Interviewer: The target is a lysozyme inhibitor LprI-like N-terminal domain-containing protein: MKATILSGLMVLAMPALAFSKDKCADAMDQATMNECANVAFKKSDSQLNELYKKIETRLSDNTDTKKLLAQAQRAWIKFRDAECDFQRSASAGGSVMPMIISMCMDGMTQSRIKDLQNYLNCKEGDMSCPVPSAN

The starting design is a 94-residue minibinder: SEAEEFIKILAKASAKDKIEAIKALVKEDKEGLKKVAKKIGYKKDVSGFFGMSAWRIVPAVANKLSKENLEELEKEFKSYHNYRTMFQFVIHRK

How does it sit on the target?

Designer: The structures here are modelled, so every effect on binding is a prediction rather than a measurement. On the binder's helix 1, Ile7 and Lys8 rest against target Met28. On helix 4, Met52 and Trp55 cover the target's surface around Val96, Arg56 lies against target Met33, and Lys64 forms a salt bridge with target Asp26. On helix 6, His81 and Asn82 hydrogen-bond to target Gln87, while Thr85, Met86 and Phe89 gather around target Met103. Further along, binder His92 meets target Gln110, and binder Arg93 pairs with target Asp106.

Interviewer: So if I mutate binder Met52 to Phe, does predicted binding go down?

Designer: No, it holds steady. The methionine touches target Ser91 and Val96, whereas the ring lies against target Ala90 and Ser91. One patch of packing seems to replace another, and the start remains the working design.

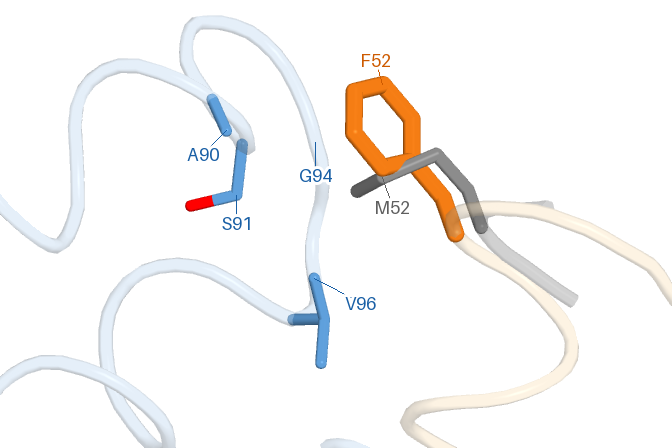
Met52 to Phe near target Ala90, Ser91, Gly94 and Val96, with the old side chain gray, the new one orange and target residues blue. These views use one predicted model apiece and draw its polar contacts as dashes; the text follows the consensus of the predictions, so the two can differ.

Interviewer: How does a mutant with Met52 to Gln, Lys64 to Ser and Phe89 to Ile fare against the working design?

Designer: It is predicted to fare far worse, with no reliable placement on the target. It gives up the charge that pairs with target Asp26 and the ring that covers target Ala37, Ala40, Met103 and Asp106, and it puts a polar group by target Val96. Any of these could contribute.

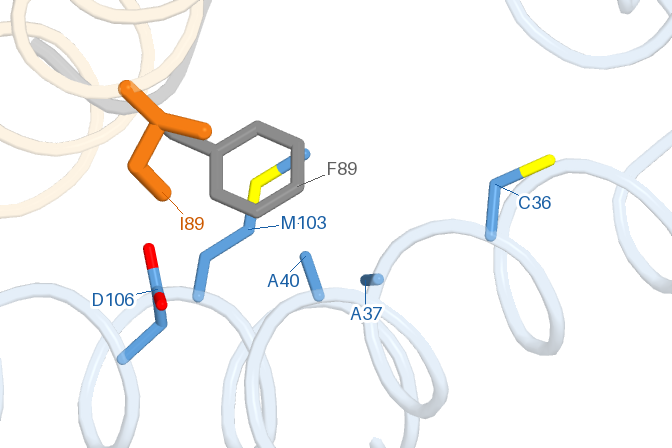
Phe89 to Ile, with the mutant laid onto the earlier pose, near target Ala37, Ala40 and Met103.

Interviewer: Does Lys64 to Ile alone reduce binding?

Designer: Yes, it sharply reduces predicted binding, and again no bound arrangement is convincing. Isoleucine cannot form a salt bridge with target Asp26, which suggests that this charge pair helps hold the binder in place.

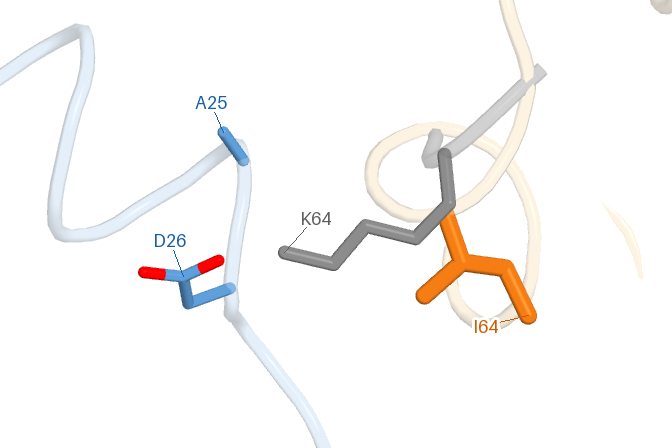
Lys64 to Ile, with the mutant laid onto the earlier pose, near target Ala25 and Asp26.

Interviewer: Quick sanity check on Phe89 to Trp: gain, loss, or wash?

Designer: A large predicted loss, with the binder's position left uncertain. Phenylalanine lies over target Ala37 and Ala40, whose small side chains leave room for a ring beside target Met103. Tryptophan's double ring is probably too bulky for that space.

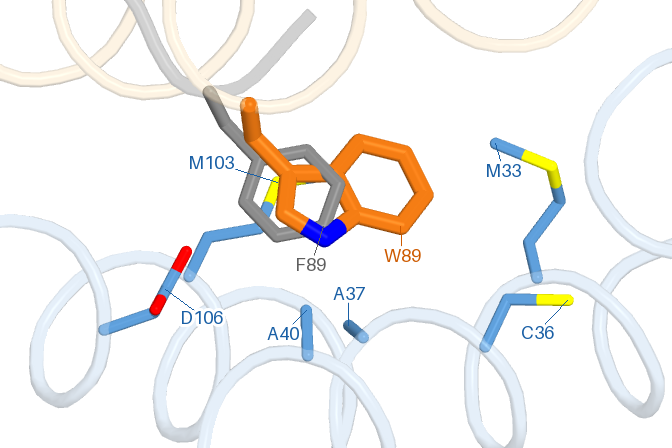
Phe89 to Trp near target Met33, Ala37, Ala40 and Met103.

Interviewer: If I introduce His92 to Arg, does binding go down?

Designer: No, it is predicted to go up. Arginine keeps the histidine's contact with target Gln110 and adds a salt bridge to target Asp106. Binder Ala60 also comes against target Met33. A longer, reliably positive side chain seems well suited to reaching the aspartate, and Arg92 joins the working design.

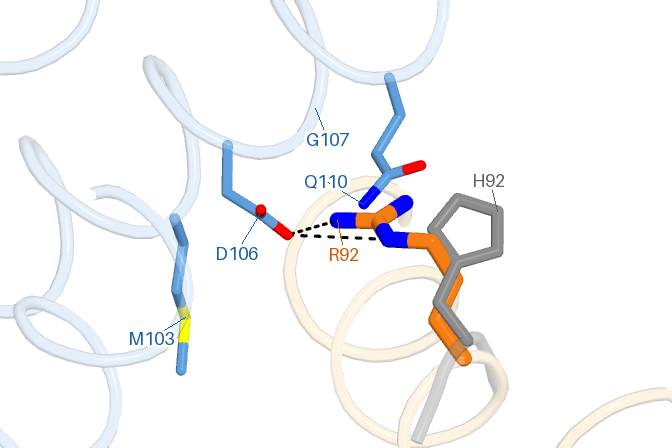
His92 to Arg near target Asp106, Gly107 and Gln110.

Interviewer: How does Lys8 to Leu compare with that design?

Designer: It fares about equally in the prediction. Both side chains lean on target Met28, and lysine's hydrocarbon stem may already supply what leucine offers. Lys8 stays.

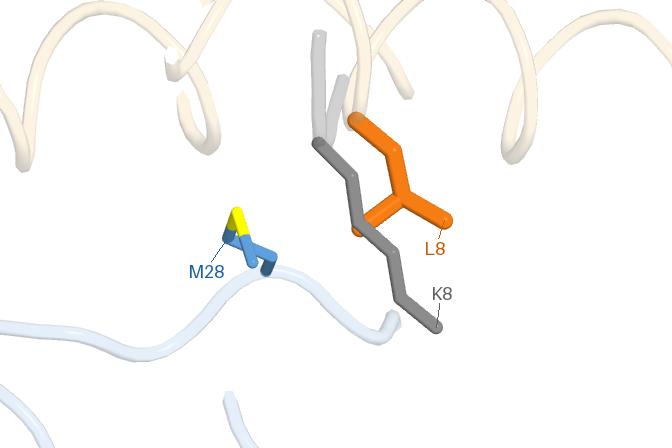
Lys8 to Leu beside target Met28.

Interviewer: Does Pro59 to Phe reduce binding to the target?

Designer: No, it greatly increases predicted binding. Proline touches only target Met99, while phenylalanine spans target Met33 and Met99. Methionines are flexible and nonpolar, and they mould well around an aromatic ring, which likely accounts for much of the gain. Binder Trp55 also picks up target Met99 and Met103, and binder Glu4 reaches target Met28, although binder Met52 and Ala60 let go of target Ser91 and Met33, respectively. Phe59 is carried forward with Arg92.

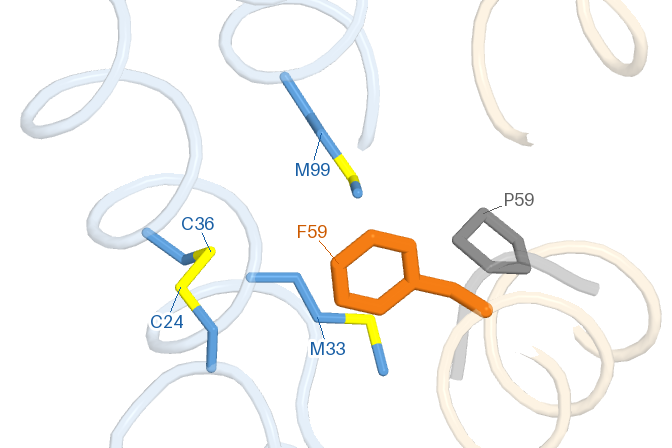
Pro59 to Phe near target Cys24, Met33, Cys36 and Met99.

Interviewer: And Phe59 to Ser: gain, loss, or wash?

Designer: A large computed loss. Serine still touches target Met99 but no longer reaches target Met33, and binder Trp55 comes away from target Met103. Among other shifts, binder Arg56 gains a hydrogen bond to the backbone of target Met28, apparently too little to compensate. A small polar residue probably leaves the space between the methionines unfilled.

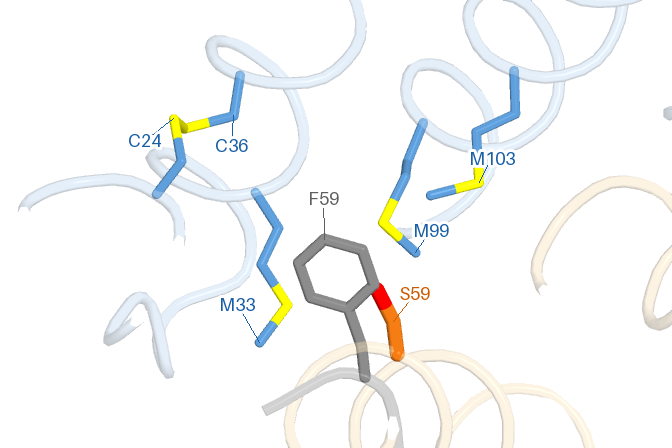
Phe59 to Ser near target Met33, Met99 and Met103.

Interviewer: So if I change Phe89 to Leu, does binding go down?

Designer: Yes, it is predicted to drop. In the working design the ring touches target Cys36, Ala37, Ala40 and Met103, and of these leucine retains only Ala37. Being hydrophobic appears insufficient here without the reach and flat face of the ring.

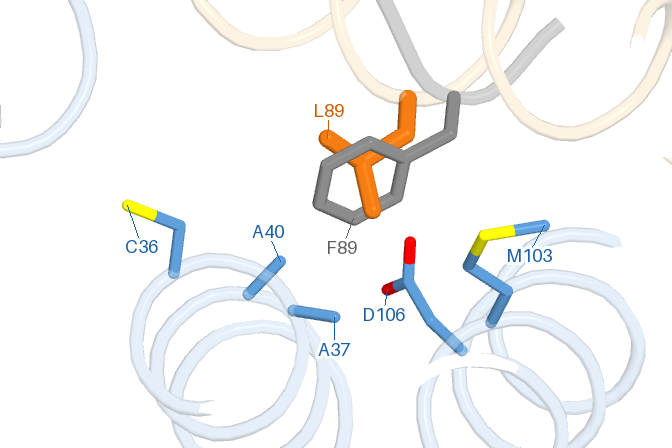
Phe89 to Leu near target Cys36, Ala37, Ala40 and Met103.

Interviewer: How does the His81 to Val mutant fare against the working design?

Designer: About equally, as modelled. Valine stays against target Gln87 but cannot make the histidine's hydrogen bond. Some packing also rearranges, with binder Phe59 trading target Met99 for Met103. That hydrogen bond seems dispensable, but with nothing gained, His81 remains.

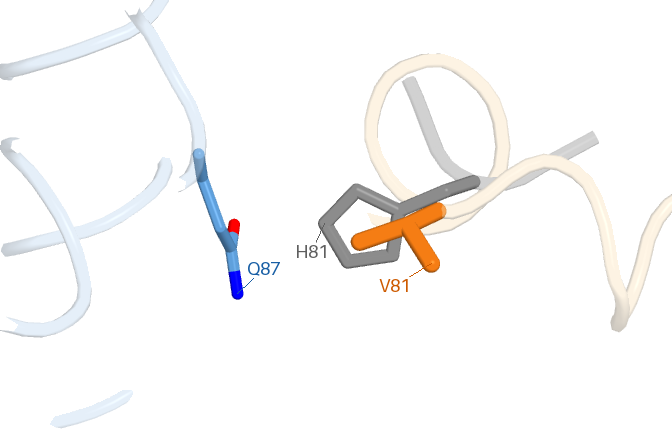
His81 to Val beside target Gln87.

Interviewer: Does Phe59 to Tyr reduce binding?

Designer: Yes, it is expected to reduce it. Tyrosine meets target Met33 and Met99 just as phenylalanine does, so its own contacts don't explain the drop. Elsewhere, binder Phe89 loses target Cys36 and binder Arg93 loses target Cys24. The added hydroxyl may sit poorly in these nonpolar surroundings and disturb its neighbours.

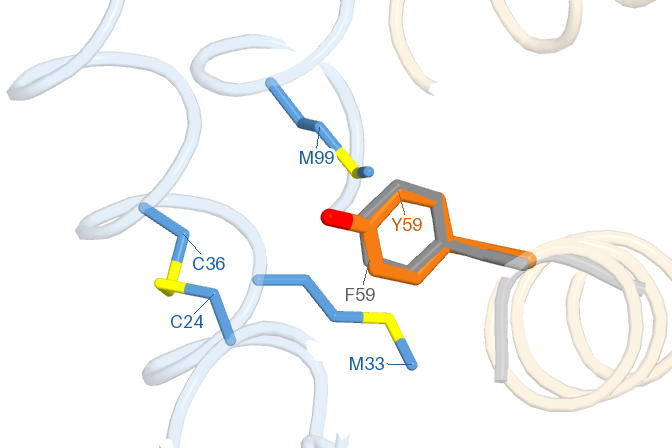
Phe59 to Tyr near target Cys24, Met33, Cys36 and Met99.

Interviewer: Take His81 to Ala, Asn82 to Ser and Arg93 to Asn together: gain, loss, or wash?

Designer: A predicted loss. In the working design, those binder residues meet target Gln87, Ile100 and Cys24, respectively. After mutation, Ala81 has no lasting contact, Ser82 only grazes target Gln87, and Asn93 just brushes target Lys21 and Ala40. Binder Phe89 also loses target Cys36. Shortening all three side chains probably thins the contact along helix 6, but no single mutation can be blamed.

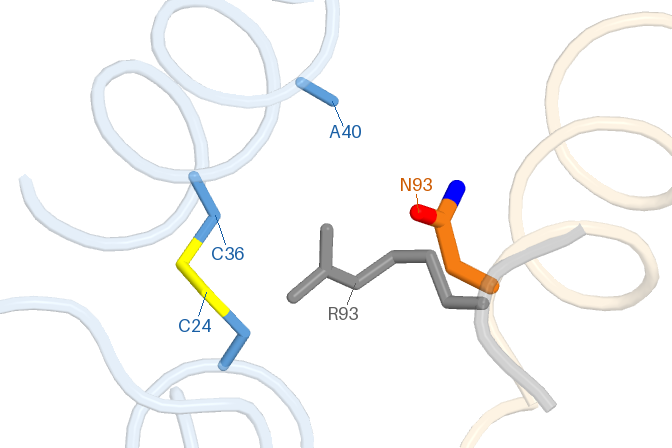
Arg93 to Asn near target Cys24, Cys36 and Ala40.

Interviewer: If I introduce Ala11 to Trp, does binding go down?

Designer: No, predicted binding holds steady. Alanine has no consistent contact with the target, while tryptophan reaches target Asp26 and Met28. The added contact brings no clear benefit, so the working design is unchanged.

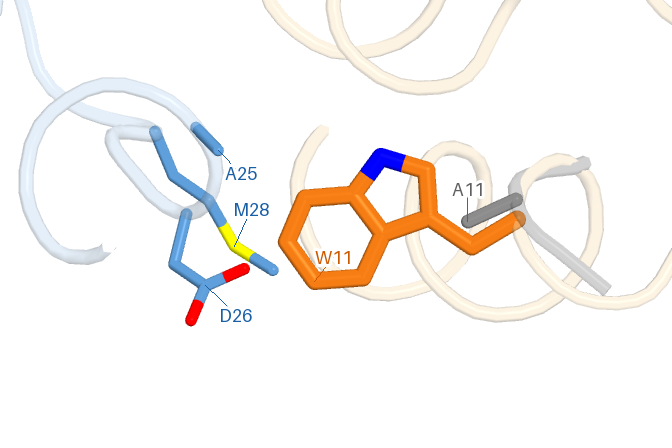
Ala11 to Trp near target Ala25, Asp26 and Met28.

Interviewer: How does the combination of Phe59 to Asp, Phe89 to Asn and Arg92 to Leu fare?

Designer: Far worse in the prediction, and it settles into no dependable pose. Charged or polar groups replace the rings that face the target's methionines, and leucine cannot pair with target Asp106. Each is a plausible mismatch, though their shares can't be separated.

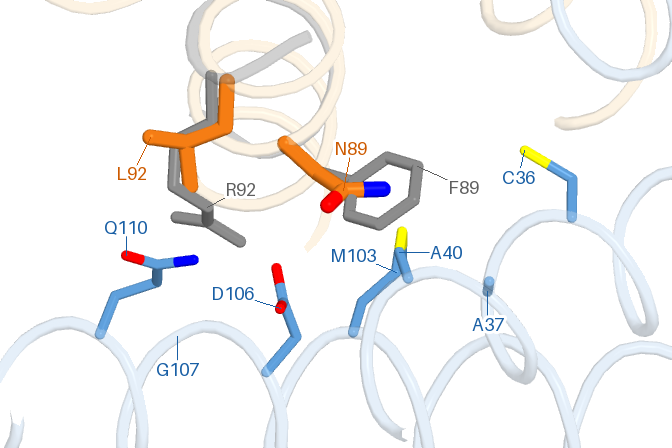
Phe89 to Asn and Arg92 to Leu, with the mutant laid onto the earlier pose, near target Ala37, Met103, Asp106 and Gln110.

Interviewer: Does Phe89 to His reduce binding?

Designer: Yes, it reduces computed binding a great deal. Histidine keeps target Ala37 and Met103 but loses target Cys36 and Ala40. Its ring is smaller and more polar. Taken with leucine and tryptophan, this suggests that the site is selective for size, shape and nonpolar character together.

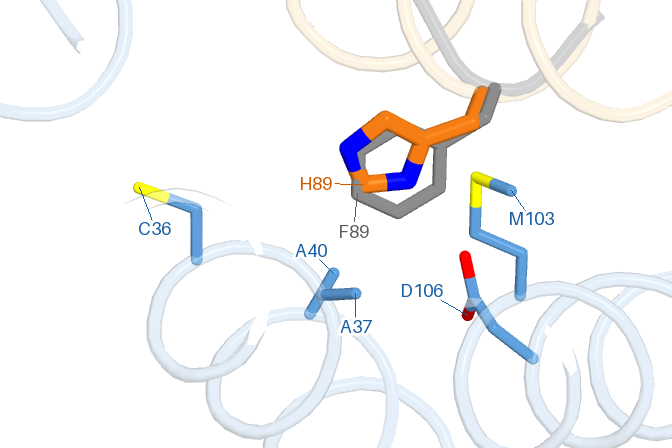
Phe89 to His near target Cys36, Ala37, Ala40 and Met103.

Interviewer: Quick check on Glu4 to Trp: gain, loss, or wash?

Designer: A loss, as modelled. Glutamate rests against target Met28, whereas tryptophan hardly reaches it despite its size. The ring may fit awkwardly, and glutamate often stabilizes the start of a helix, but the contacts leave the cause open.

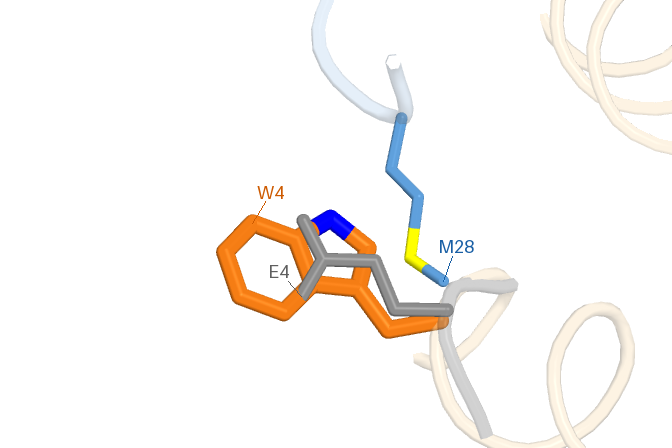
Glu4 to Trp beside target Met28.

Interviewer: So if I combine Ala11 to Trp, Trp55 to Phe and Thr85 to Asn, does binding go down?

Designer: No, predicted binding goes up. Trp11 again lies against target Asp26 and Met28. Phe55 covers target Val96, Met99, Ile100 and Met103, as the larger tryptophan does. Asn85 keeps the threonine's contact with target Met103, and adds a hydrogen bond to target Gln87, from which binder His81 withdraws. Binder Arg56 leaves target Gln30 and hydrogen-bonds to the backbone of target Met28, and binder Phe59 gains target Met103. A better fit among the rings or the new hydrogen bonds could be responsible. All three mutations enter the working design.

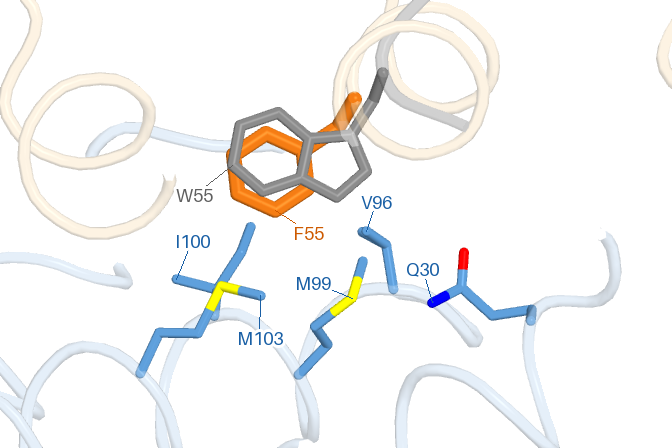
Trp55 to Phe near target Val96, Met99, Ile100 and Met103.

Interviewer: How does changing Trp11 back to Ala compare with this working design?

Designer: It is predicted to fare about equally, even though that position's contacts with target Asp26 and Met28 disappear. The preceding gain therefore probably comes from Phe55, Asn85 or both. Trp11 stays, since removing it offers no advantage.

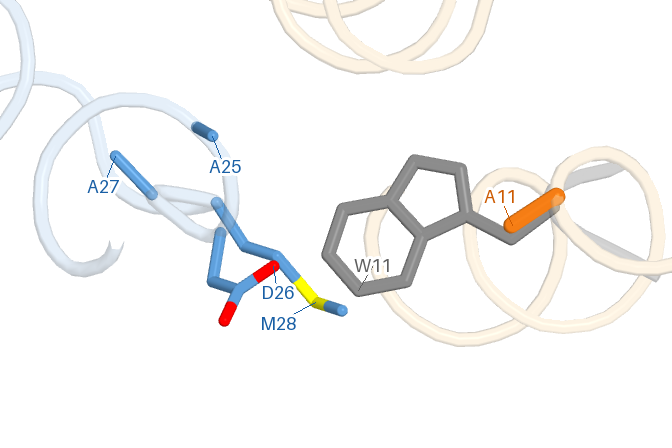
Trp11 to Ala near target Ala25, Asp26, Ala27 and Met28.

Interviewer: Does Met52 to Val reduce binding?

Designer: No, modelled binding holds. Valine touches target Val96 as methionine does, although binder Asn82 loses target Ile100. With phenylalanine also tolerated, position 52 seems to accept nonpolar side chains of quite different sizes. Met52 is retained.

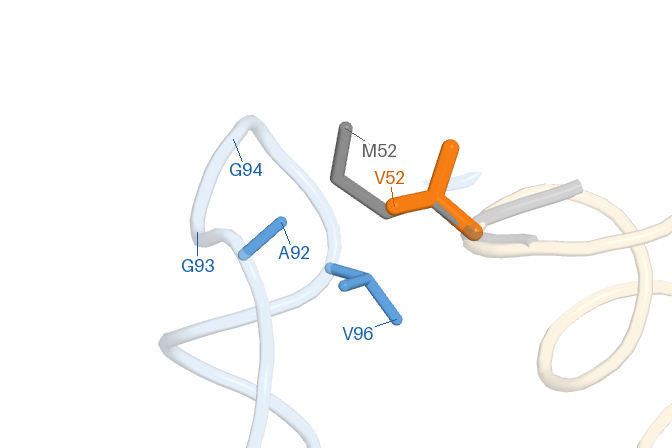
Met52 to Val near target Gly93, Gly94 and Val96.

Interviewer: Which design ranks best overall?

Designer: The one carrying Ala11 to Trp, Trp55 to Phe, Pro59 to Phe, Thr85 to Asn and His92 to Arg. It is predicted to bind far better than the start, and its interface is modelled with confidence.

Its sequence is: SEAEEFIKILWKASAKDKIEAIKALVKEDKEGLKKVAKKIGYKKDVSGFFGMSAFRIVFAVANKLSKENLEELEKEFKSYHNYRNMFQFVIRRK

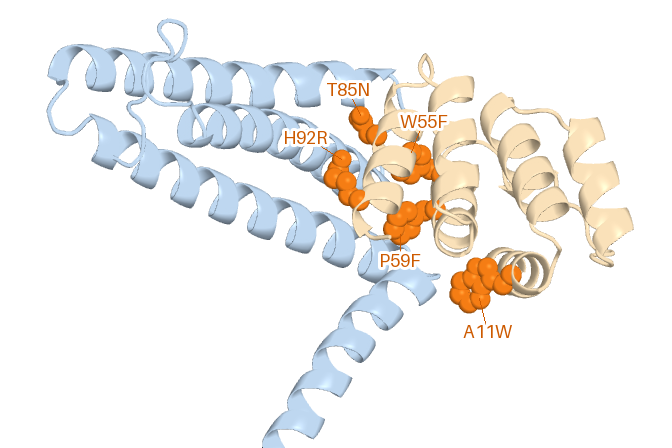
The final complex, with the target pale blue, the binder pale orange and the side chains that differ from the start as orange spheres.

Interviewer: What does this target want from a binder?

Designer: The predictions favor phenyl rings against its methionine-rich surface. Binder Phe59 lies against target Met33, Met99 and Met103, and binder Phe89 covers target Ala37, Ala40 and Met103. Beside them, binder position 55 lays an aromatic ring over target Val96 and Ile100. Phenylalanine there is favored in combination with binder Asn85, which hydrogen-bonds to target Gln87.

Around that core, they favor long, positive side chains facing the target's aspartates: binder Lys64 for target Asp26, and binder Arg92 for target Asp106. Binder positions 8, 11, 52 and 81 tolerate the single mutations tried, and extra bulk near target Met28 brings no predicted gain.

They argue against shrinking the ring or adding polarity at binder position 59 or 89, enlarging it at 89, and removing the charge at 64. Tryptophan at position 4 is also disfavored, as is shortening the side chains at 81, 82 and 93 together.